Mutations in an antibody Fv directed at UPF0434 protein CMH98_17060

The target is UPF0434 protein CMH98_17060 from Gammaproteobacteria: MDKQLLSMLVCPLCKGKLKLDNEAGELLCTFDGLAYPLQDGVPVMLESEARRMSEEEKLAKAEQSAKPAASRD

The starting Fv, with residues prefixed HC (heavy chain) or LC (light chain) and numbered sequentially along each: VH: QVQLVQSGAEVKKPGASVKVSCKASGYTFTYKFVHWVRQAPGQGLEWMGRINTYYGDTKYAPRLQDRVTMTRDTSTSTVYMELSSLRSEDTAVYYCARSDDNLRLYWGQGTTVTVSS VL: DVVMTQSPLSLPVTLGQPASISCKSSQSLLAPFGINLLNWFQQRPGQSPRRLIYWASKRASGVPDRFSGSGSGTDFTLKISRVEAEDVGVYYCMQTYTLPHTFGQGTRLEIK

Predicted structure:
């Protein structure tokens, strides 16, 4: 999936930005703790089909998402 | 080249369980999902479920949810599908399938499971 | 569950002639960016299935250009411009829009 296109997507629940986890094939909403799967490279963002993130993962991924561009990974 | 190799054919009695393995070789994944699909003799294809091999979480077809379990062993690049409380209608060829980074879909060779009294 | 309905279920074709297979879904398969999550598979006798088309119209790597897919929303078509002997087998559409993923009943293509 094109990174530019993915940057236009928001979480259907909170409208927050999503983070691409390319290794896992997921788009993450760290606010709601939901990891939406990419289906054939396409984000069909259905809450019932998302993986729920643990609080530990949610906090760790939220810290990464809050970083200034290219300053932290 | 990516290759999916499944375990061999099984003959089971009703009420037993079967565990089919699917081992991947080669690298090329953007997407870590492995799907299982079965095909009864002379019939069409039925999606059974999927596992995210990175996190281990699963989603199963509702018809099979109470009897199917999918697991993975990341150290051997192997996923497993176990179907319990076998019935004659579970006689089928069982396939694993997985995509690479270019959305090329690879299928295992299939595992024949025969359930007979 | 999304129901996928194929027609015809049996398709005898003369070598070198075109073939066309219809697939209809019980709900829209249209995902973001205008992409339809509809796949076409070929299963030759005695073999595992092989993906021919994804996103309704994109040919998978290594698939001959005589295969093409079209359609949007609920109505989709697979076409073979000139049927060859190696095209004998069963063709399935499959939606990957929502779980459970579901297949059409299959269309058996045979040479007359």
């Amino acid at each position: 999936m094109d990174k530019q296109l993915l940057s236009m997507l928001v979480c259907p629940l909170c409208k927050g930005k999503l983070k691409l986890d390319n290794e896992a094939g997921e788009l993450l909403c760290t606010f709601d703790g939901l990891a939406y799967p990419l289906q054939d490279g396409v984000p069909v963002m259905l809450e019932s089909e998302a993986r729920r993130m643990s609080e530990e993962e949610k906090l760790a991924k939220a810290e990464q998402s809050a970083k200034p561009a290219a300053s932290r990974d | 080249q990516v290759q999916l190799v499944q375990s061999g054919a099984e003959v089971k009695k009703p009420g037993a369980s079967v565990k089919v393995s699917c081992k991947a070789s080669g690298y090329t994944f953007t997407y870590k999902f492995v799907h299982w699909v079965r095909q009864a003799p002379g019939q069409g294809l039925e999606w059974m479920g999927r596992i995210n091999t990175y996190y281990g979480d699963t989603k199963y077809a509702p018809r099979l949810q109470d009897r199917v379990t999918m697991t993975r062993d990341t150290s051997t690049s192997t996923v497993y599908m176990e179907l319990s409380s076998l019935r004659s209608e579970d006689t089928a060829v069982y396939y694993c399938a997985r995509s690479d980074d270019n959305l090329r879909l690879y299928w295992g060779q299939g595992t024949t499971v025969t359930v007979s009294s | 569950d999304v129901v996928m309905t194929q027609s015809p279920l049996s398709l005898p074709v003369t070598l070198g002639q075109p073939a066309s297979i219809s697939c209809k879904s019980s709900q829209s398969l249209l995902a973001p960016f205008g992409i339809n999550l509809l796949n076409w598979f070929q299963q030759r006798p005695g073999q595992s299935p092989r993906r021919l088309i994804y996103w309704a119209s994109k040919r998978a790597s290594g698939v001959p250009d005589r295969f093409s897919g079209s359609g949007s929303g609920t109505d989709f078509t697979l076409k073979i411009s000139r049927v060859e002997a190696e095209d004998v087998g069963v063709y399935y559409c499959m939606q990957t829009y929502t779980l459970p993923h579901t297949f059409g009943q299959g269309t058996r293509l045979e040479i007359k």

All structures and outcomes here are computed predictions, and none comes from a laboratory measurement.

1. Seemingly, the predicted affinity of the HC K59E, LC I35W, LC L37N and LC W55R variant is far lower than that of the starting design, which remains the running best. Originally, the three LC residues lie against target V42, while HC K59 rests on target E49. The variant cannot be placed reliably. Disturbed hydrophobic packing and repulsion from E49 are plausible causes, but the mutations cannot be separated.

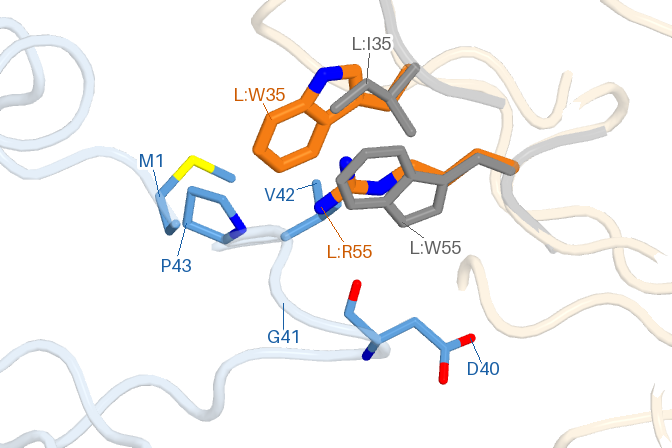
LC W55R and LC I35W, overlaid on the earlier pose near target D40, V42 and P43, with old side chains gray, new ones orange and target residues blue. Each close-up shows one of several predicted models, with close polar atoms joined by dashes; the text goes by what most predictions agree on, which may be fewer bonds.

2. For the HC T30Q and LC H101S variant, we would expect binding on par with the running best's. HC T30 in CDR-H1 only grazes target E23, and glutamine finds no lasting partner. In CDR-L3, serine gives up the histidine's hydrogen bond to target Q39, which therefore appears dispensable. Neither mutation is kept.

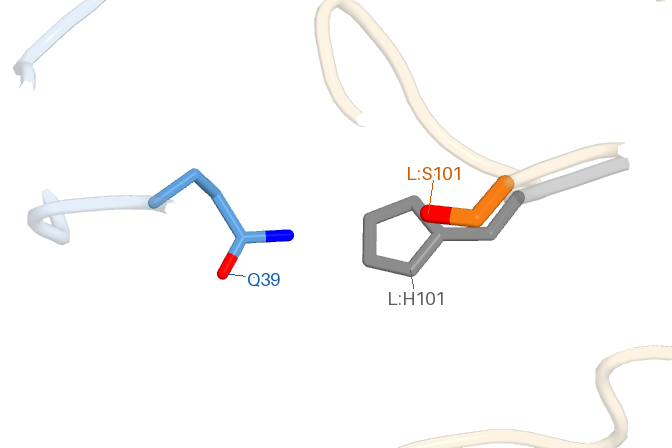
LC H101S beside target Q39.

3. Introducing HC Y55I, LC A31L, LC Y97L and LC T98V leaves predicted affinity about the same. Isoleucine in CDR-H2 retains contact with target R51 but loses the tyrosine's hydrogen bonds to target D21 and E57. In CDR-L3, LC L97 meets target L46, and LC V98 replaces a hydrogen bond to target E49 with packing. Gains may offset losses, and the running best stands.

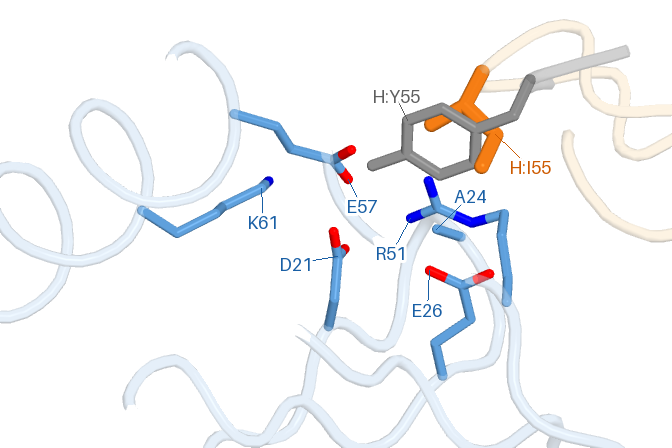
HC Y55I among target D21, E26, R51 and E57.

4. With HC N52Y and HC K59R, both in CDR-H2, modelled affinity seems lower than the running best's. Tyrosine preserves the hydrogen bond to target E26, but arginine only skims target S48 and E49, which lysine engages directly. HC R50 also loses target P37 and E49, suggesting that the larger side chains displace this edge of the interface. Both are discarded.

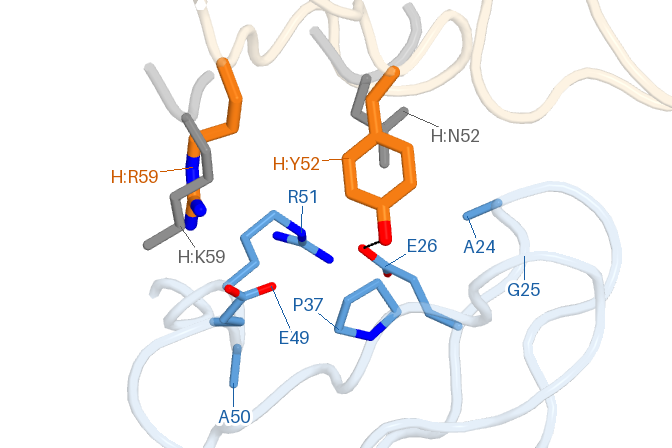
HC N52Y and HC K59R near target E26, P37 and E49.

5. For the HC S99R variant, we would expect binding to match the running best's. Serine at this CDR-H3 position has no stable contact, whereas arginine reaches target D40 and forms a salt bridge. The cost of desolvating and ordering a long charged side chain may cancel the attraction. The design is not adopted.

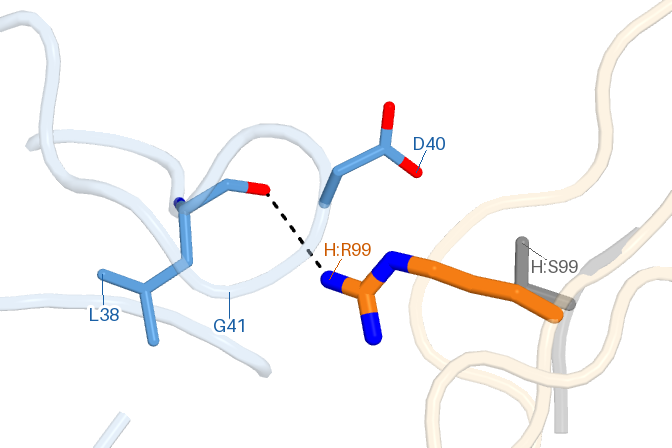
HC S99R with target L38, D40 and G41.

6. Introducing LC L99K sharply lowers predicted affinity. The original CDR-L3 leucine lies against target E49 and hydrogen-bonds to it through the backbone, while the variant has no dependable binding geometry. Lysine might seem a natural partner for glutamate, but the site possibly cannot accommodate its length and charge. The running best is unchanged.

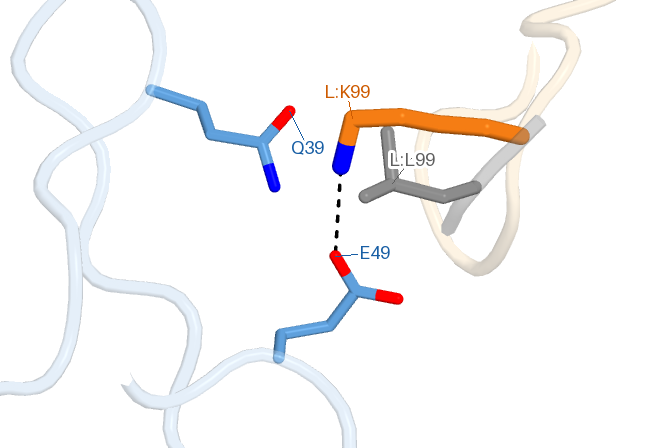
LC L99K near target Q39 and E49.

7. The variant carrying HC Y55W, LC P32F, LC W55V and LC L99N appears to have far lower computed affinity than the running best, and is dropped. Its placement is uncertain, so only the old contacts offer clues. Tryptophan lacks the hydroxyl of HC Y55, which bonds to target D21 and E57. Valine cannot reproduce the hydrogen bond from LC W55 to the target D40 backbone. No single mutation can be blamed.

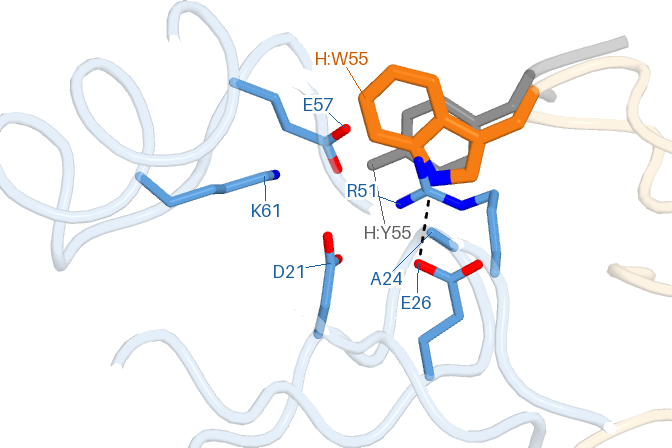
HC Y55W with target D21, E26, R51 and E57.

8. For the HC S99R and LC L99S variant, we would expect stronger binding than the running best's. Arginine again pairs with target D40 and now also bonds to the target L38 backbone. LC S99 keeps the backbone hydrogen bond to target E49 and adds one through its hydroxyl. Since arginine alone is neutral in design 5, serine appears to make the difference, by itself or in cooperation with it. This design becomes the running best.

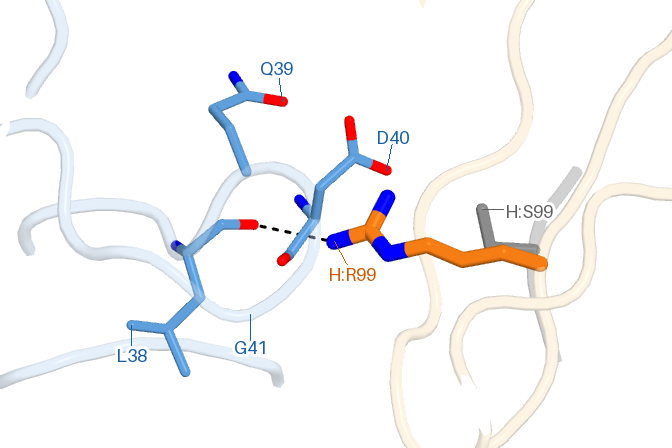
HC S99R beside target L38, Q39 and D40.

9. Introducing HC F33D, HC D57S, HC L103I and LC F33N greatly lowers predicted affinity. In the running best, HC F33 covers target P37, and LC F33 in CDR-L1 sits among target M1, L5 and L9. Small polar residues would probably serve these nonpolar surfaces poorly, although the variant yields no trustworthy structure to confirm this. All four mutations are set aside.

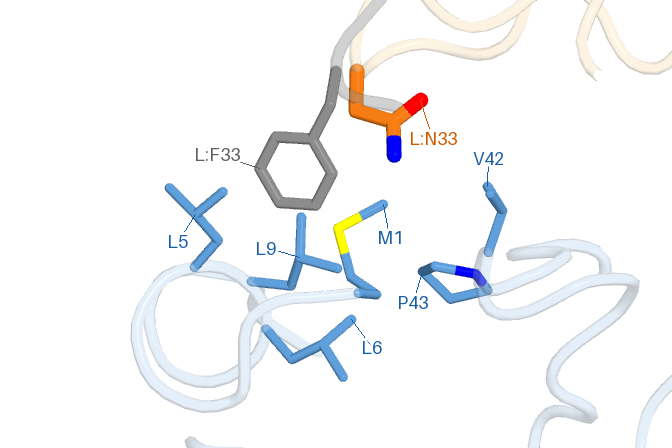
LC F33N, overlaid on the earlier pose near target M1, L5, L6 and L9.

10. Seemingly, the HC R99F and HC L103V variant has lower predicted affinity than the running best. Both original CDR-H3 residues press against target D40. Phenylalanine forfeits the salt bridge, and the shorter valine falls out of steady contact. A new hydrogen bond from LC N39 to D40 apparently does not compensate, and the pair is rejected.

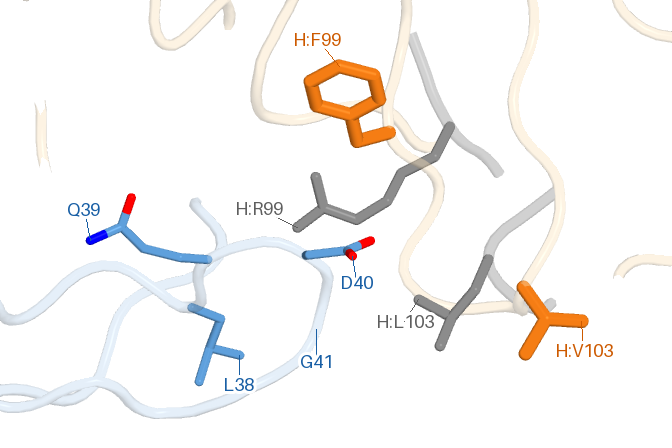
HC R99F and HC L103V around target Q39 and D40.

11. For the LC T98L variant, binding is expected to be stronger than the running best's. This CDR-L3 position trades a hydrogen bond to target E49 for packing against target L46. Elsewhere, LC F33 gains target L6 and LC Y97 regains target V44. Burying more hydrophobic surface plausibly outweighs the lost polar contact, and the mutation is carried forward.

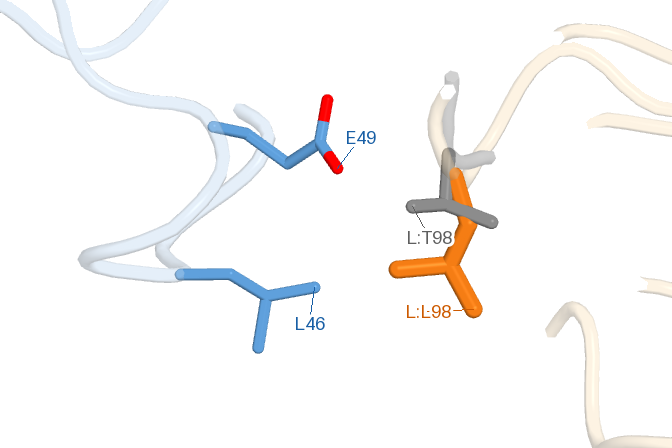
LC T98L with target L46 and E49.

12. Introducing HC F33L and LC F33W roughly preserves predicted affinity. Leucine in CDR-H1 loses target P37. Tryptophan in CDR-L1 gives up target L6 but extends to M8 and P43, and bonds to the L5 backbone. The effects may balance or may each be small, and neither mutation is retained.

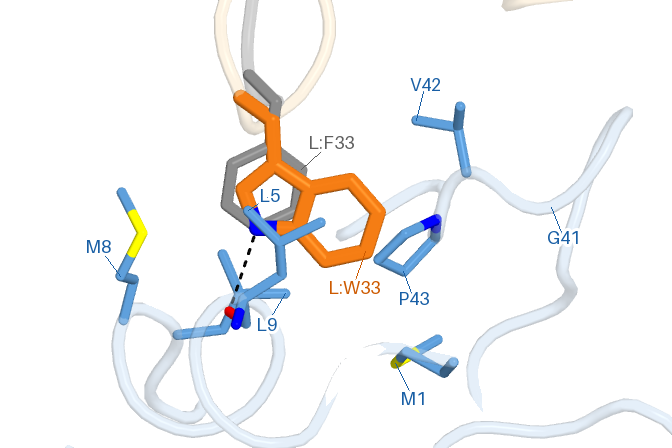
LC F33W among target M1, L5, M8, L9 and P43.

13. With LC S99I, modelled affinity appears lower than the running best's. The backbone hydrogen bond to target E49 survives, but nonpolar packing replaces the hydroxyl's bond. As in design 8, the carboxylate seems to prefer a small hydrogen-bond donor to a branched hydrocarbon. Serine stays.

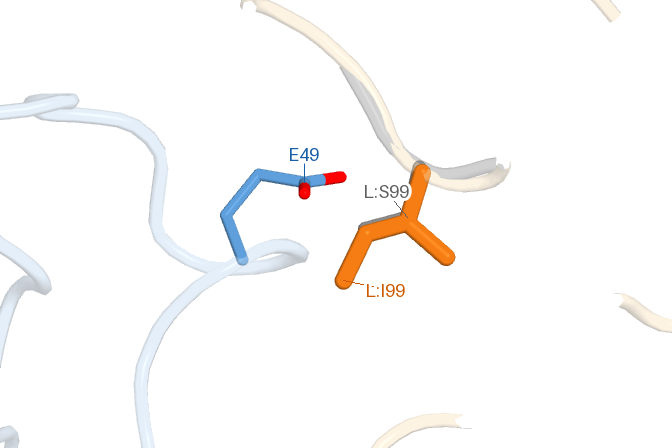
LC S99I beside target E49.

14. For the HC F33H and LC W55Y variant, we would expect weaker binding than the running best's. Histidine only brushes target P37, while tyrosine in CDR-L2 keeps the tryptophan's contacts with target D40 and V42. LC P32 also loses target L9. Because design 12 gives up P37 without a net penalty, the contacts do not settle the cause. Neither mutation is adopted.

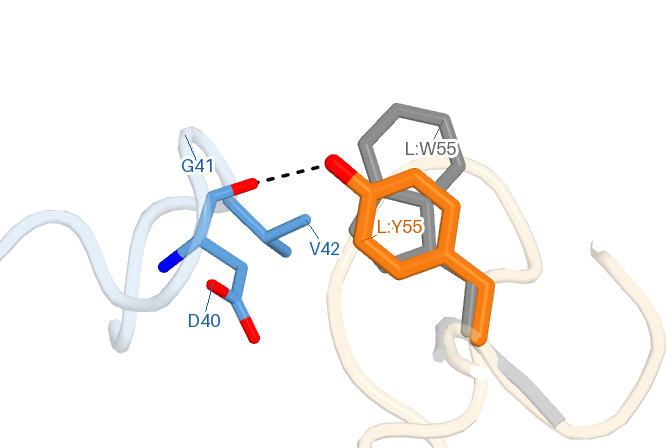
LC W55Y against target D40, G41 and V42.

15. Introducing HC K32Y, HC Y55N, HC R99N and LC S99L lowers predicted affinity by a wide margin. No reliable complex emerges, but the new residues cannot supply the salt bridge to target D40, the hydroxyl bond to target E49, or aromatic packing over target A24, E26 and R51. These losses may compound one another, and the running best stands.

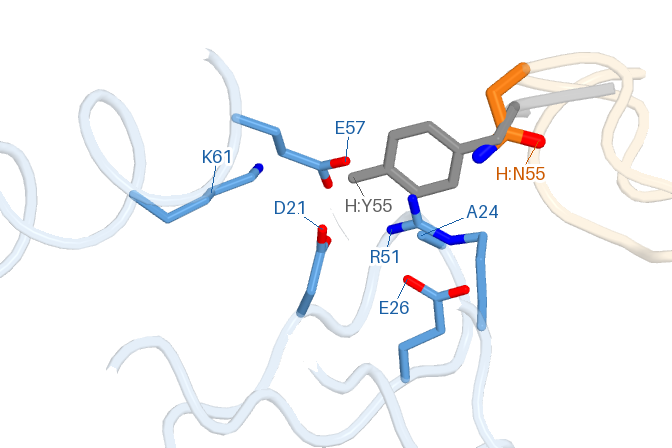
HC Y55N, overlaid on the earlier pose near target D21, A24, E26, R51 and K61.

16. The HC Y54L, HC Y55F, HC L103I and LC S99A variant seems to have far lower computed affinity than the running best. HC F55 packs as tyrosine does but cannot bond to target D21 or K61. HC L54 loses target E23, HC I103 leaves target D40, and LC A99 holds target E49 only through its backbone. Modest changes, including the removal of hydroxyls, probably add up. None is kept.

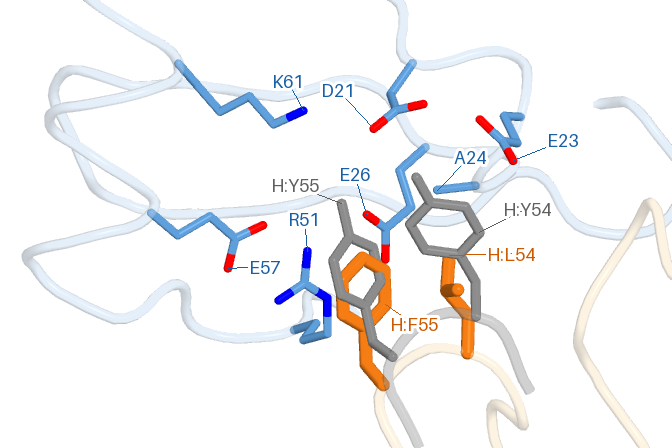
HC Y55F and HC Y54L near target D21, E23, A24 and R51.

17. For the HC K32R, HC D57E, LC P32V and LC N36S variant, we would expect stronger binding than the running best's. In CDR-H1, arginine settles against target E23 and A24, which lysine scarcely reaches, and bonds to the E23 backbone. In CDR-L1, valine keeps target L9 and exchanges P43 for M45. HC E57, like the aspartate before it, sits near the similarly charged target E26, and LC position 36 still has no steady partner. Arginine and valine are the likelier contributors, though neither is isolated. All four are carried forward.

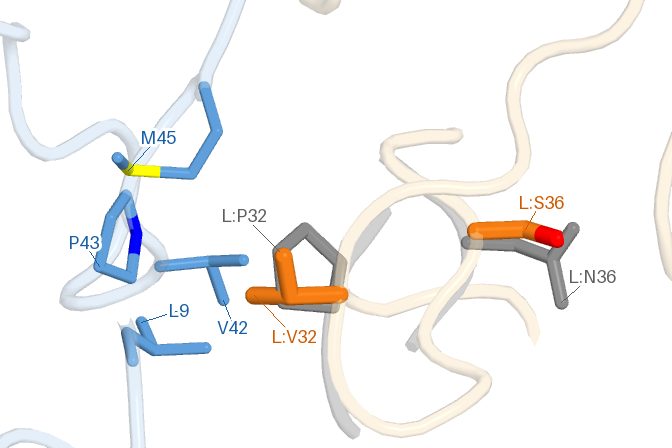
LC P32V and LC N36S with target L9, P43 and M45.

Design 17 is the best overall and is predicted to bind far more strongly than the starting Fv. It carries HC K32R, D57E and S99R together with LC P32V, N36S, T98L and L99S: VH: QVQLVQSGAEVKKPGASVKVSCKASGYTFTYRFVHWVRQAPGQGLEWMGRINTYYGETKYAPRLQDRVTMTRDTSTSTVYMELSSLRSEDTAVYYCARRDDNLRLYWGQGTTVTVSS VL: DVVMTQSPLSLPVTLGQPASISCKSSQSLLAVFGISLLNWFQQRPGQSPRRLIYWASKRASGVPDRFSGSGSGTDFTLKISRVEAEDVGVYYCMQTYLSPHTFGQGTRLEIK

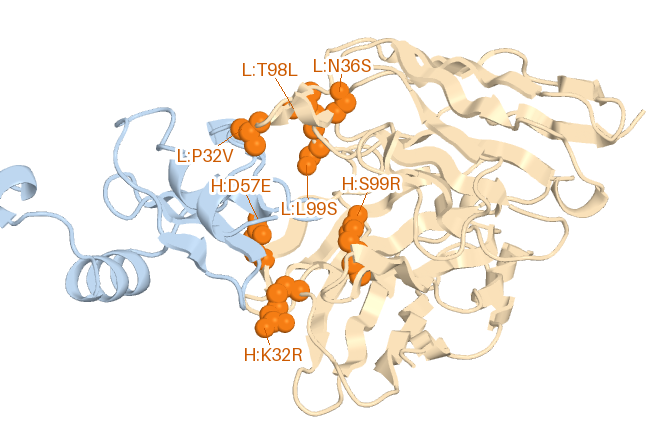
The whole final complex, with the target pale blue, the binder pale orange and the side chains that differ from the start as orange spheres.

The predictions favor a binder that covers the target's hydrophobic surface while giving its acidic residues well-fitted partners. On the nonpolar side, this means an aromatic residue at LC 33 against target M1, L5 and L9, and leucine at LC 98 against target L46. The best design also keeps LC I35, L37 and W55 around target V42. At target E49, serine is the preferred residue among those tried at LC 99. Target D40 is enclosed by HC R99, HC L103 and LC R51, although the HC arginine brings no gain alone. Near target D21 to E26, the favored arrangement has arginine at HC 32, asparagine at HC 52 and tyrosines at HC 54 and 55, though one combination tolerates isoleucine at HC 55.

The predictions disfavor lysine or a bulky aliphatic residue at LC 99. On the less direct evidence of combined mutations, they also discourage enlarging HC 52 and 59, replacing LC W55 or HC L103, making the interface phenylalanines polar, and removing several hydroxyls at once. A nearby opposite charge is not enough by itself to raise predicted affinity.